# Nanobody edits against an archaeal transcriptional regulator

The target was a transcriptional regulator from Archaea, possibly a single domain of it.

Target sequence: MPWDEISYTVASKTRKSVVLKLTVPRTPTFLANNLKINLANISRALTELEEKGIVECLTPDQRVGKIYSLTKKGNEVISTIKTMEET

Starting nanobody, numbered sequentially along the chain: EVQLVESGGGLVQPGGSLRLSCAASGSIFRILGMAWYRQAPGKGRELVAGIISSGKTDYADSVKGRFTISRDNAKNTLYLQMNSLRPEDTAVYYCAFLAILRGAEVGQTYWGQGTLVTVSS

Folding the sequences together gives this model.
């Protein structure tokens, strides 16, 4: 169980919201608009999650319109969070 | 505002058993998960066993079949039954709760102070 990554994700409303929306690959602009969170906070959350290996950038060579998705660990994190919250 | 107090540690011979308890006090709104960690001298802290709010459990390979994690939700208390103890189980054992406190918007991990388990002849 990726306890540290789960704890890190649920400790921030922004990180948790971003992880939940990345079951489908998304851009930071989509996340900002969909979640109604400013782009700077989305970008910081993505950076933080990427440093923990929870998300990855699928388009690292692009300066604009980067696409992010969950890593294998990120999928384990979201699955566990959903199970924790079902009870 | 949350305090976790471990108890039940001590000196025991190889092959023996101990039961650890961890009682939580404070204004807890929701417990998402609970776990036991241990730290042997000169080593990093490692997960021993965890239980999430659904009741699903997870164990380190080194303790499977010997240790059992359990909880009493009415008392906010976590337990670890440790059987067939080995010298390699010697460590300080810590409980951890992933919880949302009353009035909080996010979850956090809270740690106890630890209880020493020594397995030796």
């Amino acid at each position: 169980m990726p306890w540290d990554e789960i704890s890190y994700t649920v400790a921030s409303k922004t990180r948790k919201s971003v992880v939940l929306k990345l079951t489908v690959p998304r851009t930071p602009t989509f996340l900002a608009n969909n979640l109604k969170i400013n782009l700077a906070n989305i970008s910081r959350a993505l950076t933080e999650l990427e440093e923990k290996g929870i998300v990855e950038c699928l388009t690292p060579d692009q300066r604009v319109g980067k696409i992010y998705s969950l890593t294998k660990k990120g999928n384990e994190v979201i699955s566990t969070i959903k199970t924790m919250e079902e009870t | 505002e949350v305090q976790l107090v471990e108890s039940g540690g001590g000196l025991v011979q190889p092959g023996g058993s101990l039961r650890l308890s961890c009682a939580a006090s404070g204004s807890i709104f929701r417990i998402l998960g609970m776990a036991w960690y241990r730290q042997a001298p000169g080593k990093g802290r490692e997960l021993v066993a965890g239980i999430i709010s659904s009741g699903k459990t997870d164990y380190a390979d080194s303790v499977k079949g010997r240790f059992t994690i359990s909880r009493d939700n009415a008392k906010n208390t976590l337990y670890l039954q440790m059987n067939s103890l080995r010298p390699e189980d010697t460590a300080v054992y810590y409980c951890a709760f992933l919880a949302i406190l009353r009035g909080a918007e996010v979850g956090q991990t809270y740690w106890g102070q630890g209880t020493l388990v020594t397995v030796s002849s």

All structures and binding outcomes here were computed predictions, not measurements.

## 1. L32I and D58A

With L32I and D58A made in the starting design, the first template, affinity was predicted to fall sharply. In the template, L32 in CDR1 lay against target M84, while D58 in CDR2 touched target M1 and hydrogen-bonded to its backbone. The mutant could not be placed reliably on the target, and neither edit could be blamed alone. Both were dropped.

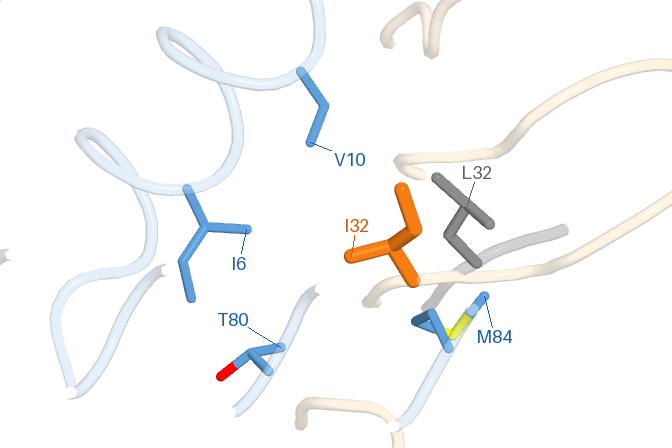
L32I near target I6, V10, T80 and M84, with the old side chain in gray, the new one in orange and target residues in blue. In every panel, a dashed line is a polar contact in that particular model; only those that persist from model to model count as bonds in the text.

## 2. G33I and T109W

The computed effect of G33I with T109W on binding was strongly unfavorable. G33 in CDR1 had only grazed target W3, and T109 in CDR3 had hydrogen-bonded to target S7. Either larger side chain may have crowded the target helix, but no dependable bound structure emerged to show this. The template was kept.

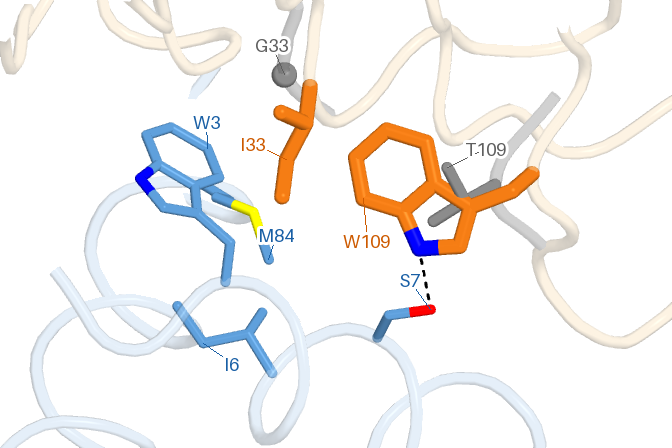
G33I and T109W with target W3, I6, S7 and M84.

## 3. R30K

Predicted binding improved after R30K. The CDR1 arginine had rested against target E85 and hydrogen-bonded to the backbone of M84 and E85. Lysine kept the positive charge and bonded to the backbone of target T87, so its smaller tip perhaps suited the end of the target chain better. This mutant became the template.

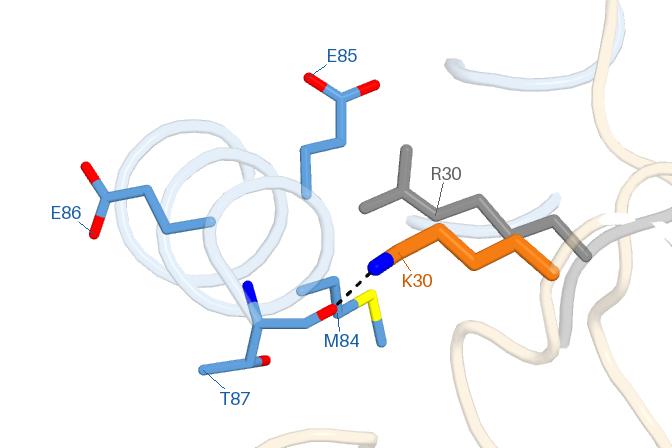
R30K beside target M84, E85, E86 and T87.

## 4. G50V

With G50V, affinity was expected to increase. Glycine at this CDR2 position had scarcely reached target W3, whereas valine met both M1 and W3, probably filling a hydrophobic gap. Binder A35 and L98 also closed in on W3, and framework Y37 hydrogen-bonded to it. Binder L98 lost target M84, and T109 lost its bond to target S7. The edit was carried forward.

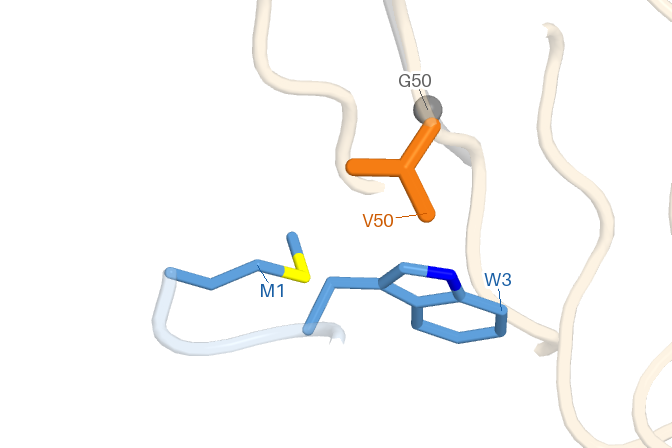
G50V with target M1 and W3.

## 5. L98Y

The modelled effect of L98Y on binding was strongly unfavorable. Leucine in CDR3 had spanned target W3, S7 and V10 along one face of a helix, while tyrosine touched V10 and M84. Binder V106 also left target A11 and S12, and G107 lost its backbone hydrogen bond with target V10, suggesting that the ring displaced the loop. Leucine was retained.

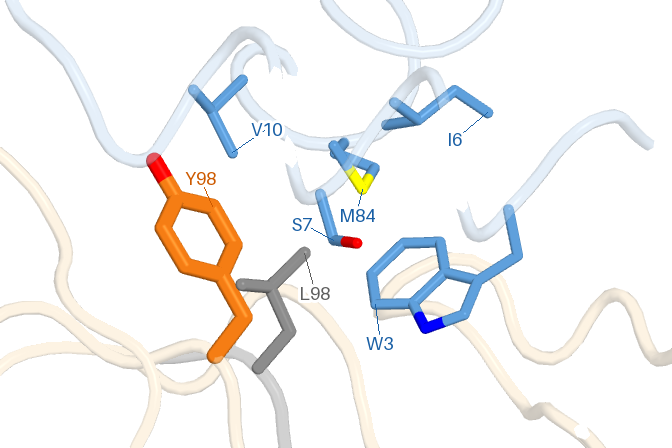
L98Y among target W3, I6, S7, V10 and M84.

## 6. L32D and G33K

Predicted binding deteriorated severely after L32D and G33K. Binder L32 had leaned on target M84, and G33 had sat at the edge of target W3. Placing charges against these nonpolar side chains was plausibly costly, although the mutant gave no trustworthy complex to inspect. Neither edit was kept.

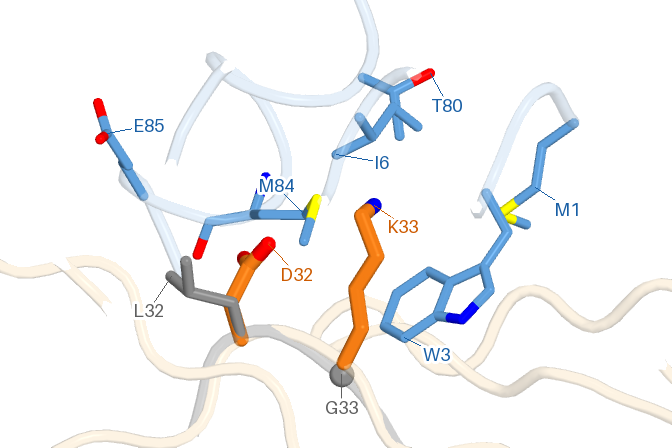
L32D and G33K laid onto the template's pose, near target M1, W3, M84 and E85.

## 7. G33Y

With G33Y, affinity was predicted to decrease. Unlike glycine, tyrosine made substantial contact with target W3 and M84, and it hydrogen-bonded to the W3 backbone. Target W3 also gained binder D58 as a partner but lost A35 and its bond to Y37. Binder K30 lost a bond that it made in the template to the target E85 backbone. The new contacts apparently did not repay this rearrangement, and glycine stayed.

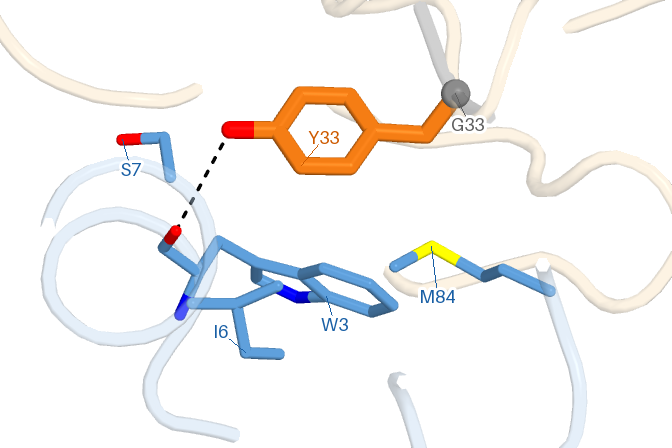
G33Y with target W3, I6, S7 and M84.

## 8. G33F

The predicted effect of G33F on binding was strongly unfavorable. Phenylalanine likewise reached target W3 and M84, and W3 again traded binder A35 and Y37 for D58. Binder V50 also lost target M1. The ring seemed to bring tyrosine's crowding without its hydrogen bond, which could explain the larger penalty. The template was unchanged.

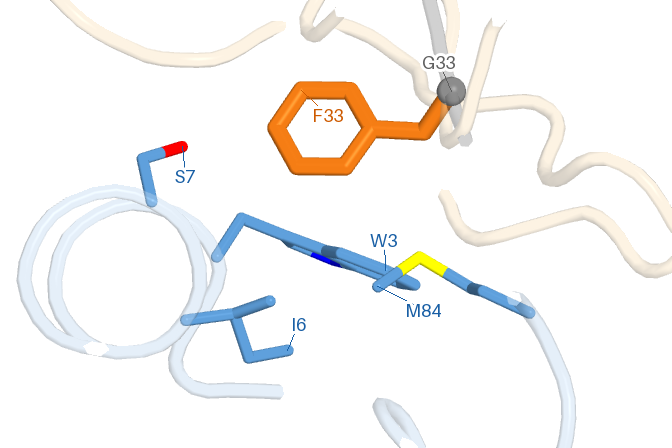
G33F with target W3, I6, S7 and M84.

## 9. S54N and G107P

Modelled binding improved after S54N and G107P. In CDR2, asparagine settled against target T83 and T87, which serine had only brushed. In CDR3, proline replaced glycine's backbone hydrogen bond to target V10 with nonpolar contact, and may have stiffened the loop. Binder A35 and Y37 lost their interactions with target W3, and V106 left target A11. Both edits entered the template, with their separate contributions unresolved by this mutant.

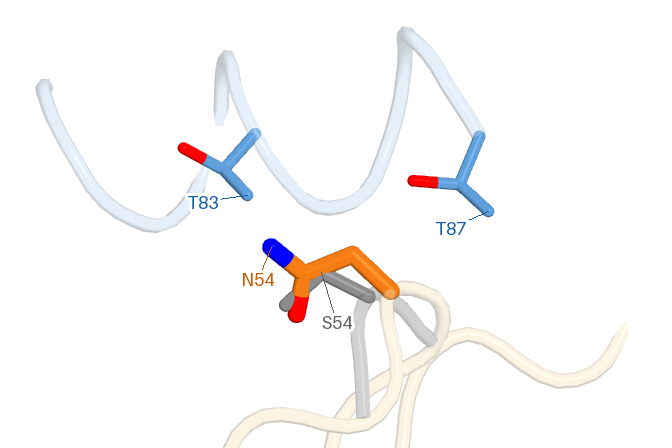
S54N beside target T83 and T87.

## 10. S53Y

With S53Y, affinity was expected to decline. Serine in CDR2 had touched target T87 and hydrogen-bonded to the M84 backbone, and tyrosine kept only the T87 contact. Binder K30 also lost its bond to T87, and I52 came away from M84. A small polar residue probably allowed a closer approach to the target here, and serine was retained.

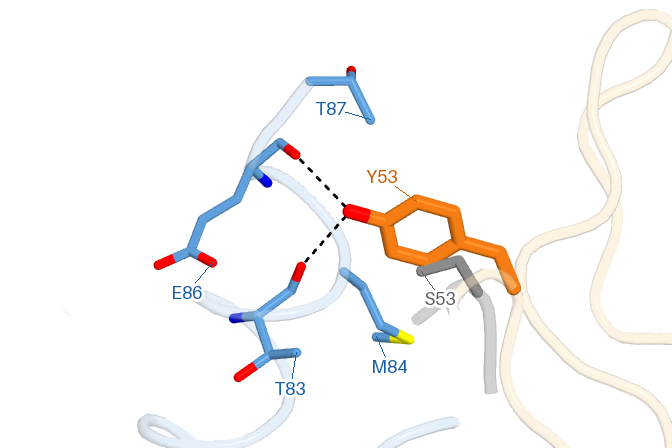
S53Y near target T83, M84, E86 and T87.

## 11. L98V

The computed effect of L98V on binding was unfavorable. Valine still touched target W3 but gave up leucine's contacts with S7 and V10. Hydrophobic character alone seemed insufficient without the length to reach along the helix. The edit was dropped.

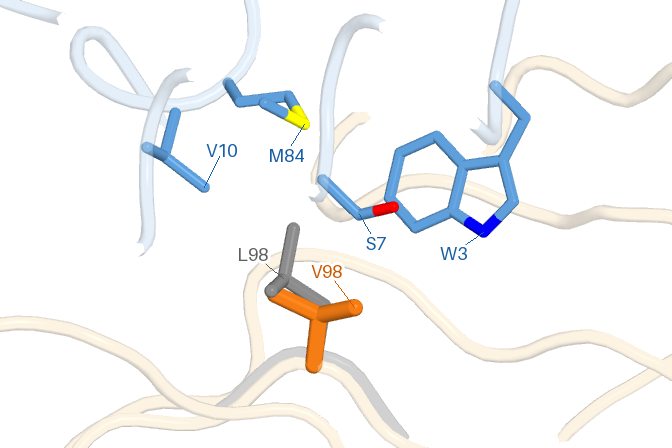
L98V with target W3, S7, V10 and M84.

## 12. A35L and P107G

Predicted binding weakened after A35L and P107G. Leucine in CDR1 reached target W3, which alanine had hardly touched in this template. Glycine restored the backbone bond with target V10, and binder V106 regained target A11 and S12. However, framework Y37 lost the hydrogen bond it had been making to target D4. Crowding near W3 or a looser CDR3 could have been responsible, and neither edit was kept.

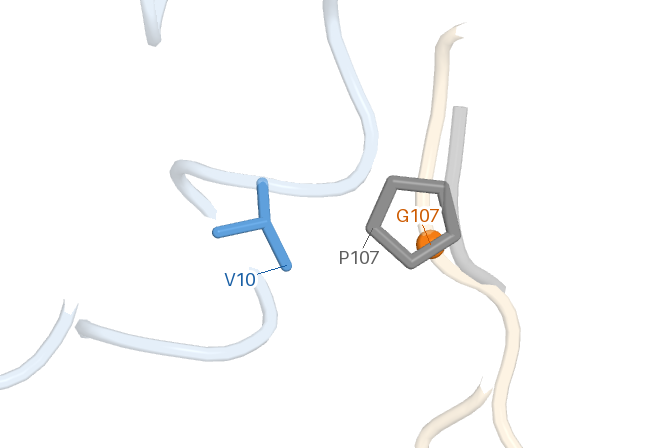
P107G beside target V10.

## 13. D58I and L98S

With D58I and L98S, affinity was predicted to drop steeply. Isoleucine lacked a polar group to replace aspartate's bond to the target M1 backbone, and serine offered little of the surface that leucine had laid across target W3, S7 and V10. These reasons remained inferences, since the mutant's placement was uncertain. The template stood.

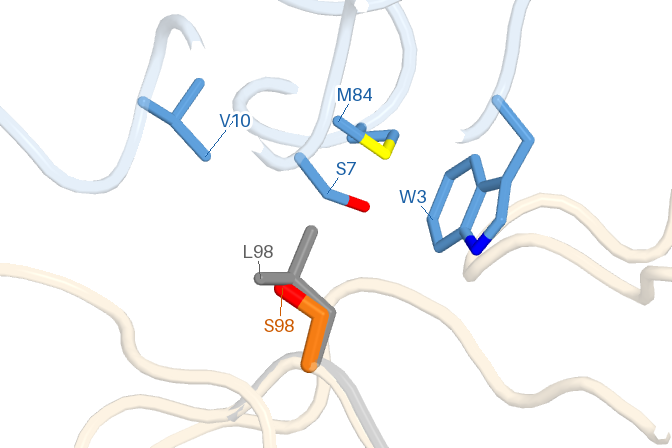
L98S laid onto the template's pose, with target W3, S7, V10 and M84.

## 14. K56Q and L98T

The modelled effect of K56Q with L98T on binding was unfavorable. Glutamine in CDR2 preserved lysine's contact with target M1. Threonine, like valine before it, held target W3 but lost S7 and V10, although binder V106 gained target A11. That resemblance pointed to the shorter residue at 98, without excluding a cost from K56Q. Both were discarded.

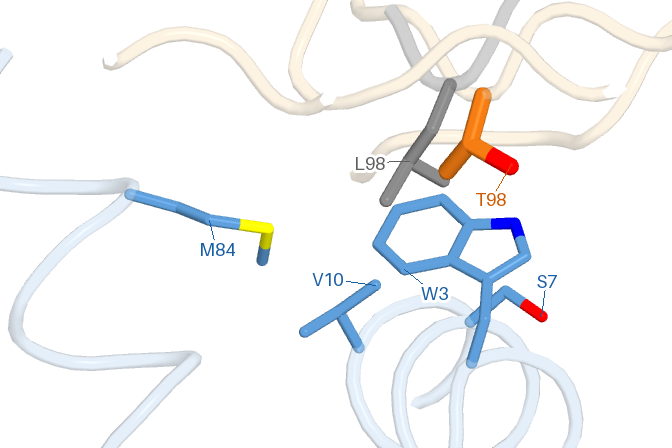
L98T with target W3, S7, V10 and M84.

## 15. P107K

Computed binding deteriorated greatly after P107K. Lysine kept proline's contact with target V10 and added a salt bridge to target E85, while binder A35 regained target W3. Yet the new charge also lay close to target K16. Repulsion, the loss of proline's rigidity, or both may have outweighed the salt bridge. Proline stayed.

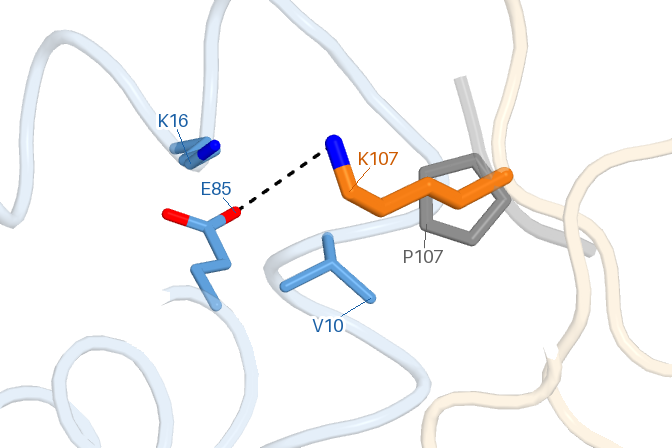
P107K among target V10, K16 and E85.

## 16. T109R

With T109R, affinity was expected to stay about the same. Threonine by now only skimmed target S7, whereas arginine lay against it and formed a salt bridge with target D4. These added contacts did not explain the flat result, though immobilizing and partly dehydrating a long charged side chain may have offset them. The edit was not adopted.

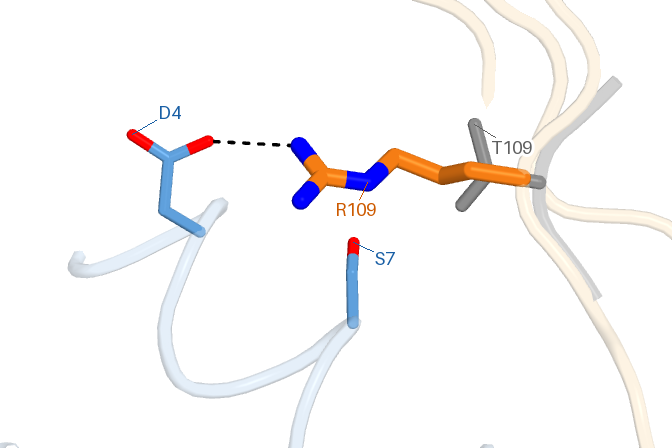
T109R with target D4 and S7.

## 17. V50H and L98F

The predicted effect of V50H with L98F on binding was strongly unfavorable. Histidine kept valine's contact with target M1 but lost W3, and phenylalanine held target W3 while exchanging S7 and V10 for I6 and M84.

The binder shifted as a whole. Its Y37, L47 and I52 lost target D4, W3 and M1, respectively, while its A35 gained W3 and its V106 gained S7 and A11. Two new rings around W3 may have been too bulky for the earlier fit. The template was kept.

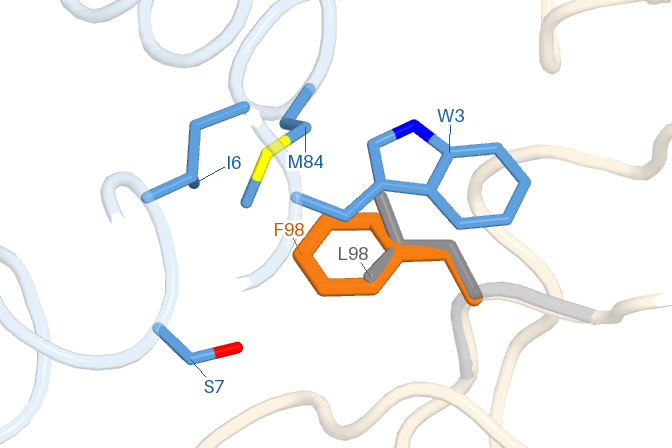
L98F with the old binder laid onto the new pose, near target W3, I6, S7 and M84.

## 18. D58R and V106I

Modelled binding worsened after D58R and V106I. Arginine still touched target M1 but lacked aspartate's hydrogen bond to its backbone, while isoleucine met target K13 as valine had. Binder A35 gained target W3, and N54 lost target T87. The lost bond and reversed charge at 58 seemed the likelier cause, but the edits were not separated. Neither was carried forward.

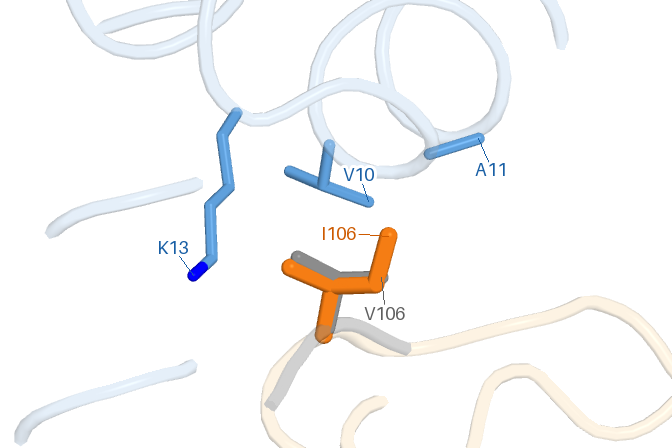
V106I near target V10, A11 and K13.

## 19. K30E and L98F

With K30E and L98F, affinity was predicted to decrease. Lysine had hydrogen-bonded to the backbone of target E85 and T87, whereas glutamate found no lasting contact at this acidic end of the target. Phenylalanine this time preserved leucine's contacts with target W3, S7 and V10. The contacts thus suggested K30E as the cause, though the larger ring could have contributed. The template was unchanged.

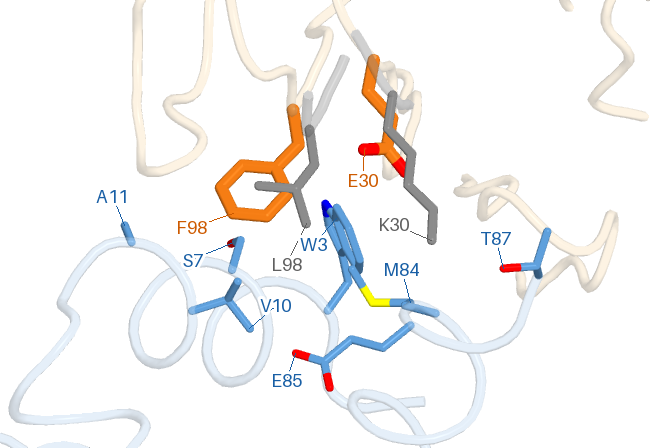
K30E and L98F with target W3, S7, V10, E85 and T87.

## The final design and what the target favored

The best design carried R30K, G50V, S54N and G107P. It was predicted to bind far better than the starting nanobody, and its interface was modelled with confidence.

Final sequence: EVQLVESGGGLVQPGGSLRLSCAASGSIFKILGMAWYRQAPGKGRELVAVIISNGKTDYADSVKGRFTISRDNAKNTLYLQMNSLRPEDTAVYYCAFLAILRGAEVPQTYWGQGTLVTVSS

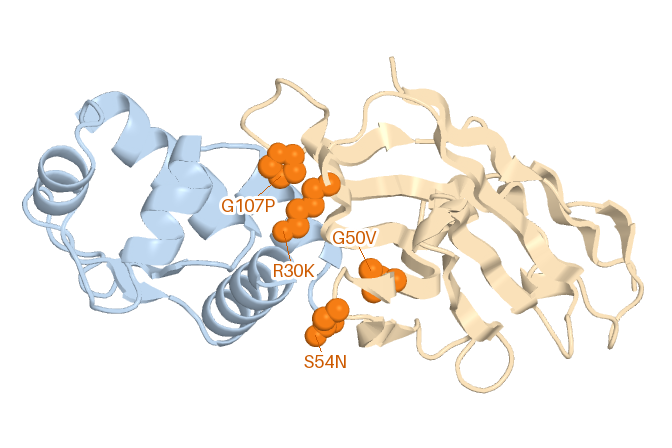
The whole final complex, with the target in pale blue, the binder in pale orange and the side chains that differ from the start as orange spheres.

The predictions favored medium-sized aliphatic side chains around target W3, supplied by binder L47, V50, I52 and L98. Valine improved on glycine at 50. Leucine suited 98, where it also reached target S7 and V10, and every mutant with a shorter or aromatic residue there fared worse. Binder V50, I52, K56 and D58 surrounded target M1, with hydrogen bonds running from D58 to the M1 backbone and from binder Y37 to target D4.

At the target's other end, the predictions favored nonpolar cover for M84 from binder L32 and I52, bordered by polar residues. Lysine at 30 and a small serine at 53 bonded to the target backbone, and asparagine at 54 lay against target T83 and T87. In CDR3, proline at 107, gained together with N54, met target V10, while E105 formed a salt bridge with target K13 and V106 rested against it.

The models disfavored bulk at binder positions 33 and 53, and lysine at 107 near target K16. Paired edits also cast doubt on charges at 32 and 33, an acid at 30, and replacing D58. An added salt bridge or ring contact was no guarantee of stronger predicted binding, and the gains came from modest side chains that fitted the available space.